# Designing a minibinder against ureidoglycolate hydrolase

The target is ureidoglycolate hydrolase from Hyphomicrobiales.

Target sequence: MRTLTLQPITEAAFAPFGHLLRVPAVGLPRLDLIEDMQNLRPSARLRLSLSSIAATQLPVTIEQMERHVASSQAFLPLACEGYLVVVAPHGLEGKPDLEGLRAFSVPGDCCINYRADTWHRPFTALHGPARFAVLTFVAGAPEDDQFVPLPEPVRIVA

Starting binder sequence: MDEDLTPKEQAYVDMMFKKVDEFSKAGGTSPKNIRAYAQSLVAGSPAELFKKLKTNPKLKAIVKRLLGE

Predicted structure:
């Protein structure tokens, strides 16, 4: 079983997987995200949802990853003290590259957007429960969500 | 094999072409969306490969082919 230590997210480290999004300071222009949102199927439509989840205590073991082949997926915290992001590059044969797996801690006032087809884990709250919005595009097809098991479990530690 | 790419980097490039081809066949999607998907794969490639694709003029042709240009 591999063990990964949680690392603070940085824009540079997350750039292969998506966008680290920070709300502009008071007095600065709004951040327009139109170029970051990817709706790559002609029949897909916007899906905006609101969720609440309980906090998770580290360590955690992950055994699968998911992806949304034709849609970006933005996570917009509404009330969150911090969250775990787990991502991987593409590997061969339609699988995530386990060697390149990354685990990030994300501040609760920071948003993320996964690019289409990015291997990731579901939103996982740390330090307290979280409330958040999710923005995706869905067509009602199997390619909306794909899950694969990891070849071996990975343990995420603080 | 491109002499500016390691065997692992070439395998990754080959995988990107395969994924773009599979994406284009699966969904009846527009050329614009296929190019956007391909651009995302380039942006998400391993850091050393991404640097080569951005900075090496000889490898510009790989990116153009992947984007369908």
């Amino acid at each position: 079983m591999r063990t990964l230590t949680l690392q603070p997210i940085t824009e540079a480290a997350f750039a292969p997987f998506g966008h680290l999004l920070r709300v502009p300071a008071v007095g600065l222009p709004r951040l327009d995200l139109i170029e970051d949102m990817q709706n790559l199927r002609p029949s897909a439509r916007l899906r905006l949802s609101l969720s609440s989840i309980a906090a998770t205590q580290l360590p955690v073991t992950i055994e699968q990853m998911e992806r949304h082949v034709a849609s970006s997926q933005a996570f917009l915290p509404l009330a969150c003290e911090g969250y775990l992001v787990v991502v991987a590059p593409h590997g061969l044969e339609g699988k995530p590259d386990l060697e390149g797996l990354r685990a990030f801690s994300v501040p609760g006032d920071c948003c993320i957007n996964y690019r289409a087809d990015t291997w990731h884990r579901p939103f996982t709250a740390l330090h307290g429960p979280a409330r958040f919005a999710v923005l995706t595009f869905v067509a009602g097809a199997p390619e909306d969500d794909q899950f694969v098991p990891l070849p071996e479990p990975v343990r995420i530690v603080a | 094999m491109d002499e500016d790419l390691t065997p692992k980097e070439q395998a990754y490039v080959d995988m990107m072409f395969k994924k773009v081809d599979e994406f284009s066949k699966a969904g009846g999607t527009s050329p614009k969306n296929i190019r956007a998907y391909a651009q995302s794969l380039v942006a998400g490639s391993p850091a050393e490969l991404f640097k080569k694709l951005k900075t090496n003029p000889k490898l510009k042709a790989i990116v153009k082919r992947l984007l369908g240009e």

Nothing here is measured experimentally; all structures and binding effects are computational predictions.

## The two contact helices

Problem: Is this binder improved by N to T at position 33, in helix 2?

Solution: It appears not; predicted binding worsens greatly. Binder N33 rests against target L40 and hydrogen-bonds to its backbone, whereas the candidate has no reliable placement. Threonine's shorter, branched side chain probably cannot make that bond. The starting design remains the parent sequence, which changes only when a candidate improves on it.

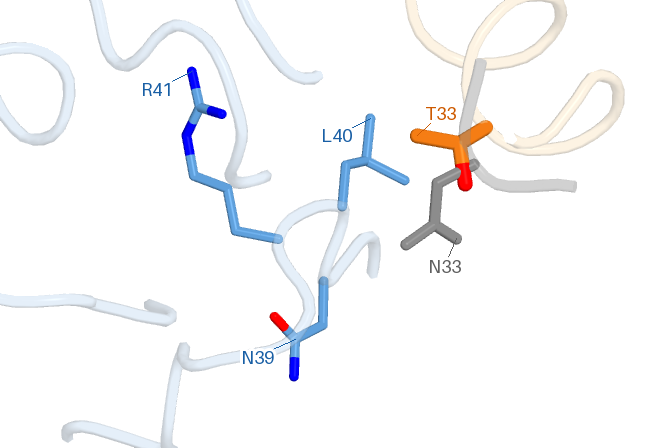
N to T at position 33, overlaid on the parent pose near target N39, L40 and R41, with the old side chain gray, the new one orange and target residues blue. Throughout, dashed lines are the polar contacts of just the one model drawn; only those that persist from model to model count as bonds in the text.

Problem: Does the candidate with Y to E at position 37 bind less well than the parent sequence?

Solution: Yes, far less well in the prediction. On helix 2, Y37 lies against target D117 and hydrogen-bonds to it. Glutamate would bring a negative charge toward that aspartate, which may explain why no convincing complex emerges.

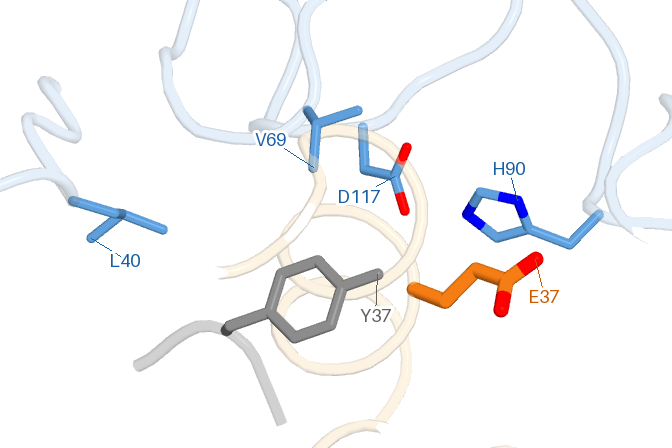
Y to E at position 37, overlaid on the parent pose near target L40, V69, H90 and D117.

Problem: Should we worry that M to R at position 15, together with L to V at position 41, might wreck binding?

Solution: Yes, binding is predicted to worsen sharply. Binder M15, in helix 1, grazes target G91 and L92, while binder L41, in helix 2, leans on target H90. The candidate's placement is uncertain, and we cannot separate the added charge from the shortened side chain.

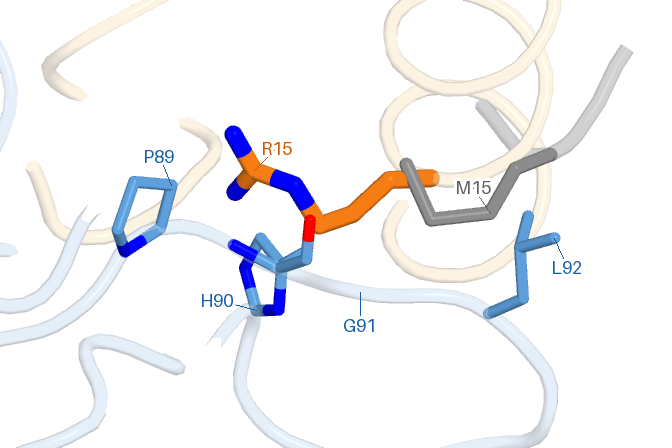
M to R at position 15, overlaid on the parent pose near target P89, H90, G91 and L92.

Problem: Does K to F at position 19, in helix 1, improve the binder?

Solution: Apparently not; computed binding is much worse. K19 forms a salt bridge with target D117, despite the like charge of target R67 nearby. Phenylalanine cannot pair charges, a likely reason the candidate finds no dependable pose.

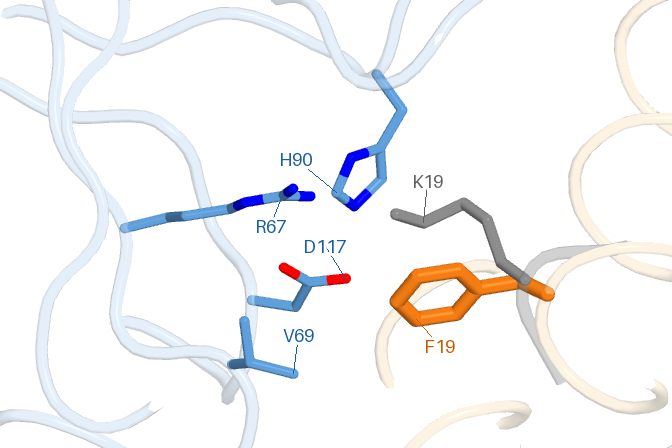
K to F at position 19, overlaid on the parent pose near target R67, V69, H90 and D117.

Problem: With S to H at position 40, in helix 2, is the target bound less well?

Solution: Yes, much less well, as modelled. Binder S40 hydrogen-bonds to target Q38 and sits against target R115. The candidate cannot be placed with confidence, perhaps because a ring is too bulky where a small hydroxyl fits.

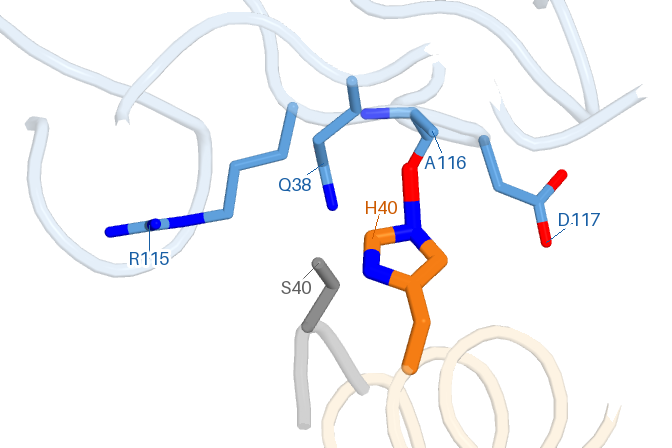
S to H at position 40, beside target Q38, R115, A116 and D117.

Problem: Is there reason to fear N to S at position 33?

Solution: Yes, binding is expected to worsen, though less than with threonine. Serine keeps the packing against target L40 but loses the backbone hydrogen bond. Being polar seems insufficient without asparagine's reach and geometry.

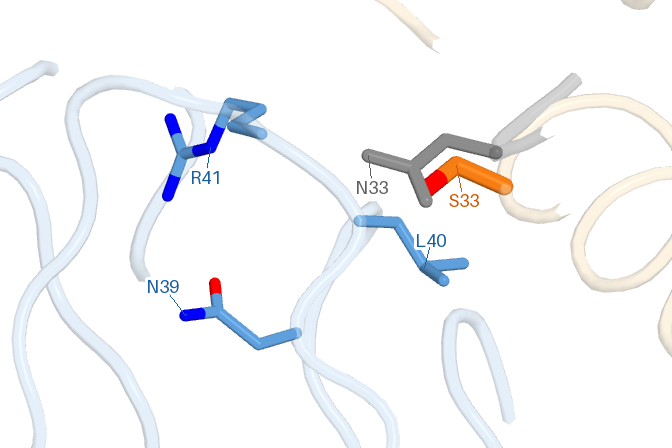
N to S at position 33, beside target N39, L40 and R41.

Problem: Is the binder improved by M to N at position 15?

Solution: It appears not; predicted binding falls steeply, leaving no trustworthy pose. Methionine's faint contacts with target G91 and L92 hardly explain so large a loss, although the position may prefer a nonpolar side chain.

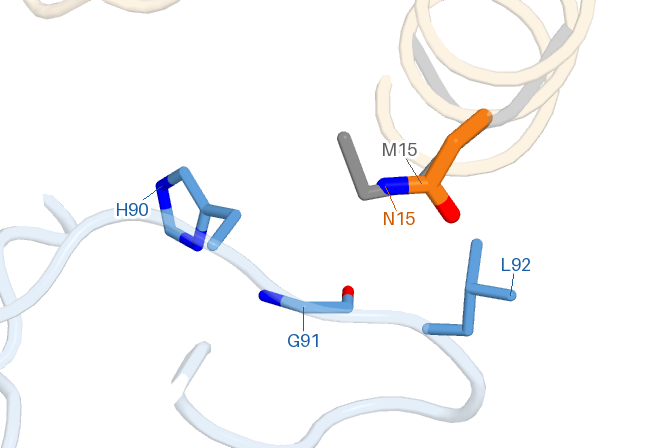
M to N at position 15, overlaid on the parent pose near target H90, G91 and L92.

Problem: Does a candidate combining N to L at position 33 with S to N at position 40 bind less well?

Solution: Yes, predicted binding is far weaker, and the arrangement of the complex is uncertain. Leucine's side chain cannot hydrogen-bond to the backbone of target L40, and asparagine may fit poorly beside target Q38. Either substitution, or both, could be responsible.

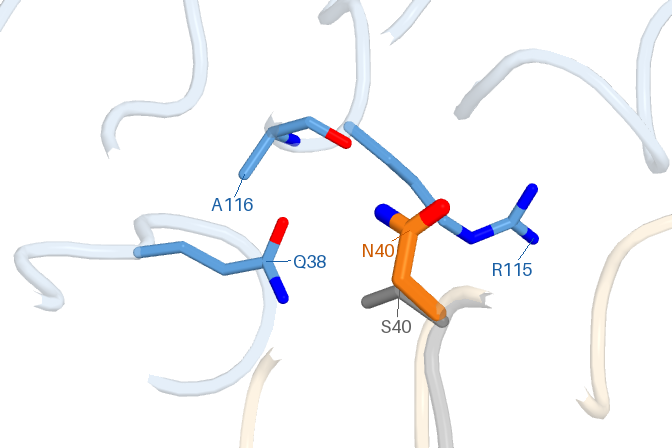
S to N at position 40, overlaid on the parent pose near target Q38, R115 and A116.

Problem: Might N to K at position 33 spoil binding?

Solution: Yes, a large loss is predicted, with no settled placement. Lysine is long and charged, and presumably cannot reproduce the compact amide's fit against target L40.

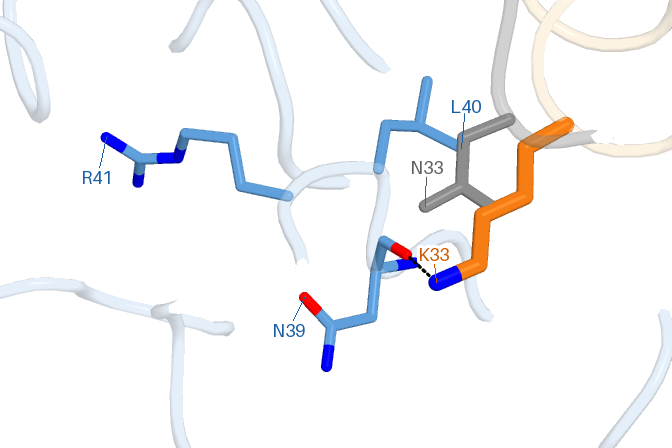
N to K at position 33, beside target N39, L40 and R41.

## Helix 1 and the binder's loops

Problem: Is the binder improved by G to A at position 27, in helix 1?

Solution: It appears not; modelled binding is far worse. Glycine only brushes target R41, and the alanine candidate has no reliable pose. The contacts do not explain this result.

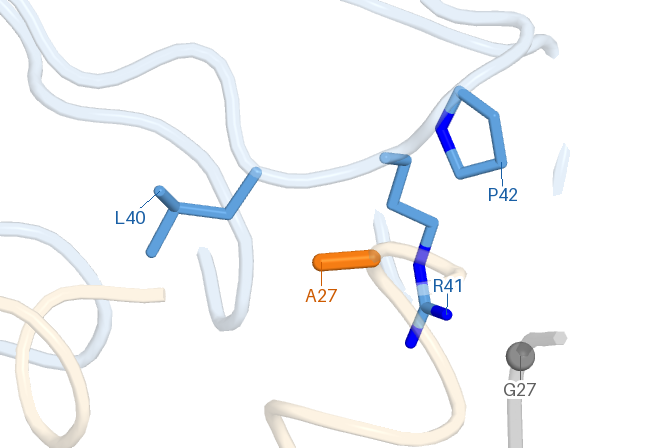
G to A at position 27, overlaid on the parent pose near target L40, R41 and P42.

Problem: Does the candidate with T to D at position 29, in the loop between the helices, bind less well?

Solution: No, it is predicted to bind better and becomes the parent sequence. T29 skims target L40, R41 and P42, while D29 makes no persistent target contact. Elsewhere, binder M15 now packs against target L92. The benefit may be indirect, since aspartate can stabilize the start of a nearby helix.

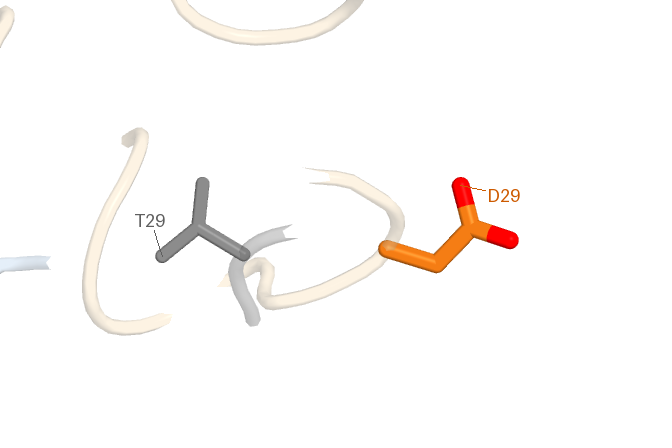
T to D at position 29, with the earlier binder overlaid on the candidate's pose and no target residue near enough to draw.

Problem: Should we worry about G to M at position 27 together with S to A at position 45?

Solution: No, the pair is expected to enhance binding, and both join D29 in the parent sequence. Where glycine grazes target R41 and P42, methionine settles against target R41, V69 and A70. Binder position 45, in a loop, has no lasting target contact before or after. The new packing is a plausible explanation, but neither substitution is tested alone.

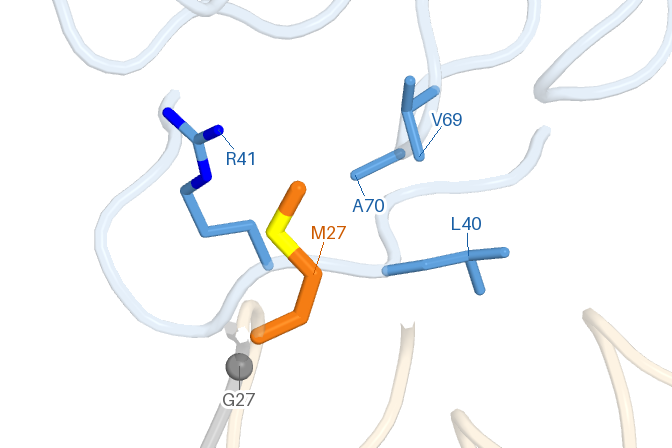
G to M at position 27, beside target L40, R41, V69 and A70.

Problem: Does F to M at position 23, in helix 1, improve this binder?

Solution: It appears not; predicted binding worsens greatly. F23 contacts target L40 and A70, whereas M23 contacts L40 and V69. Binder M27 also shifts onto target L40, giving up R41, V69 and A70. The rigid ring may both cover this nonpolar patch and hold its neighbor in place.

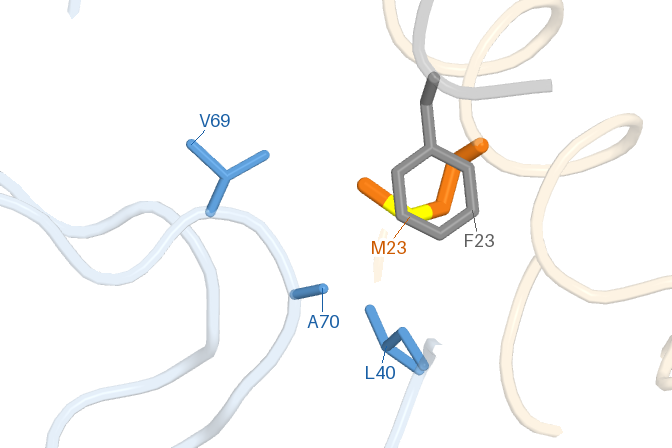
F to M at position 23, beside target L40, V69 and A70.

Problem: Does the candidate with K to W at position 19 bind less well than the parent sequence?

Solution: Yes, far less well by prediction, and without a convincing pose. In this parent, K19 lies against target H90 as well as pairing with target D117. Both aromatic replacements fare badly, suggesting that a ring cannot make up for the salt bridge.

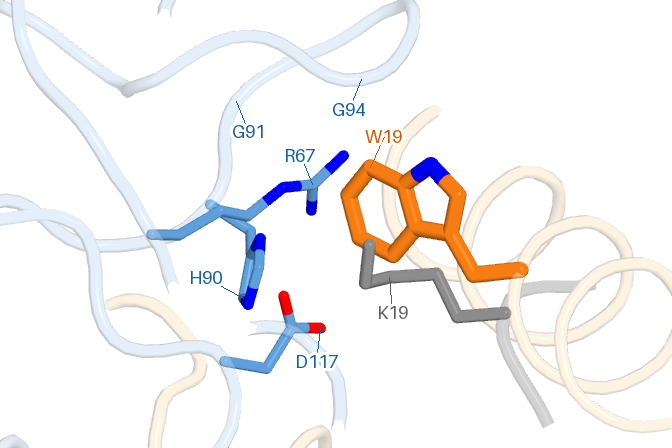
K to W at position 19, beside target R67, H90, G91, G94 and D117.

Problem: Could M to L at position 27 harm binding?

Solution: Yes, binding is predicted to worsen. Leucine retains contact with target R41 but loses target V69 and A70. Methionine's longer, unbranched chain seems to reach a surface that leucine, and presumably alanine, cannot.

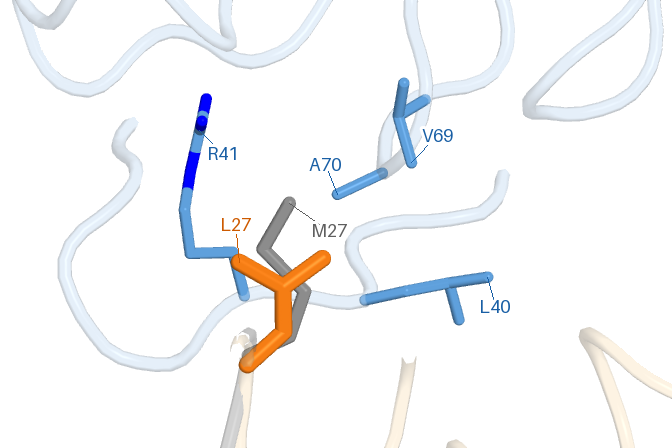
M to L at position 27, beside target L40, R41, V69 and A70.

## The middle of helix 2

Problem: Is the binder improved by A to S at position 36?

Solution: It appears so; predicted binding strengthens, and the substitution is kept. Alanine makes only glancing contact with target Q38 and L40. Serine hydrogen-bonds to Q38 through its side chain, and a backbone hydrogen bond also links the pair. A hydroxyl probably suits this spot because it gives the glutamine a partner while adding little bulk.

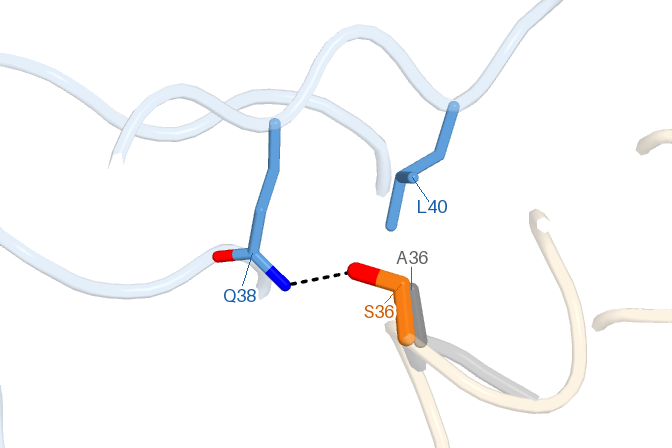
A to S at position 36, beside target Q38 and L40.

## The whole interface

The best design carries G to M at position 27, T to D at position 29, A to S at position 36 and S to A at position 45. It is predicted to bind far better than the start, with a confidently modelled interface.

Final binder sequence: MDEDLTPKEQAYVDMMFKKVDEFSKAMGDSPKNIRSYAQSLVAGAPAELFKKLKTNPKLKAIVKRLLGE

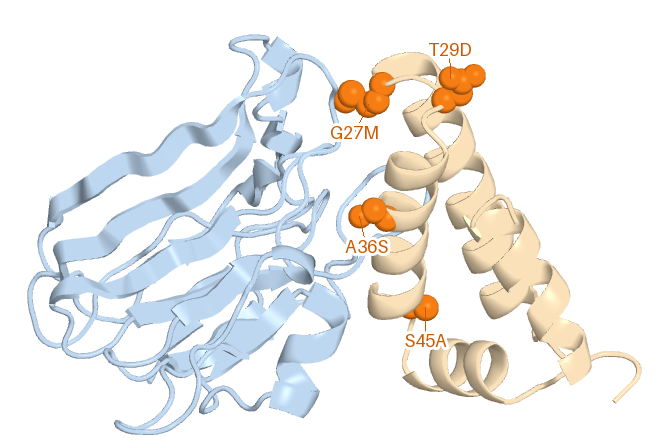
The final complex, with the target pale blue, the binder pale orange and side chains that differ from the start as orange spheres.

What does this target want from a binder? Along helix 1, the predictions favor nonpolar packing on either side of a lysine. Binder A11 and M15 meet target L92, and M15 also reaches target H90. Binder K19 pairs with target D117, the ring of F23 covers target L40, and the long, flexible M27 reaches target R41 and A70.

Along helix 2, they favor well-fitted hydrogen bonding: the N33 amide to the backbone of target L40, Y37 to target D117, and the small hydroxyls of S36 and S40 to target Q38. Binder S40 and A43 also rest against target R115. Aspartate is favored at binder position 29, even without a steady contact.

The predictions argue against aromatic residues at binder position 19, glutamate at 37, histidine at 40, asparagine at 15, alanine or leucine at 27, and giving up either the ring at 23 or the amide at 33.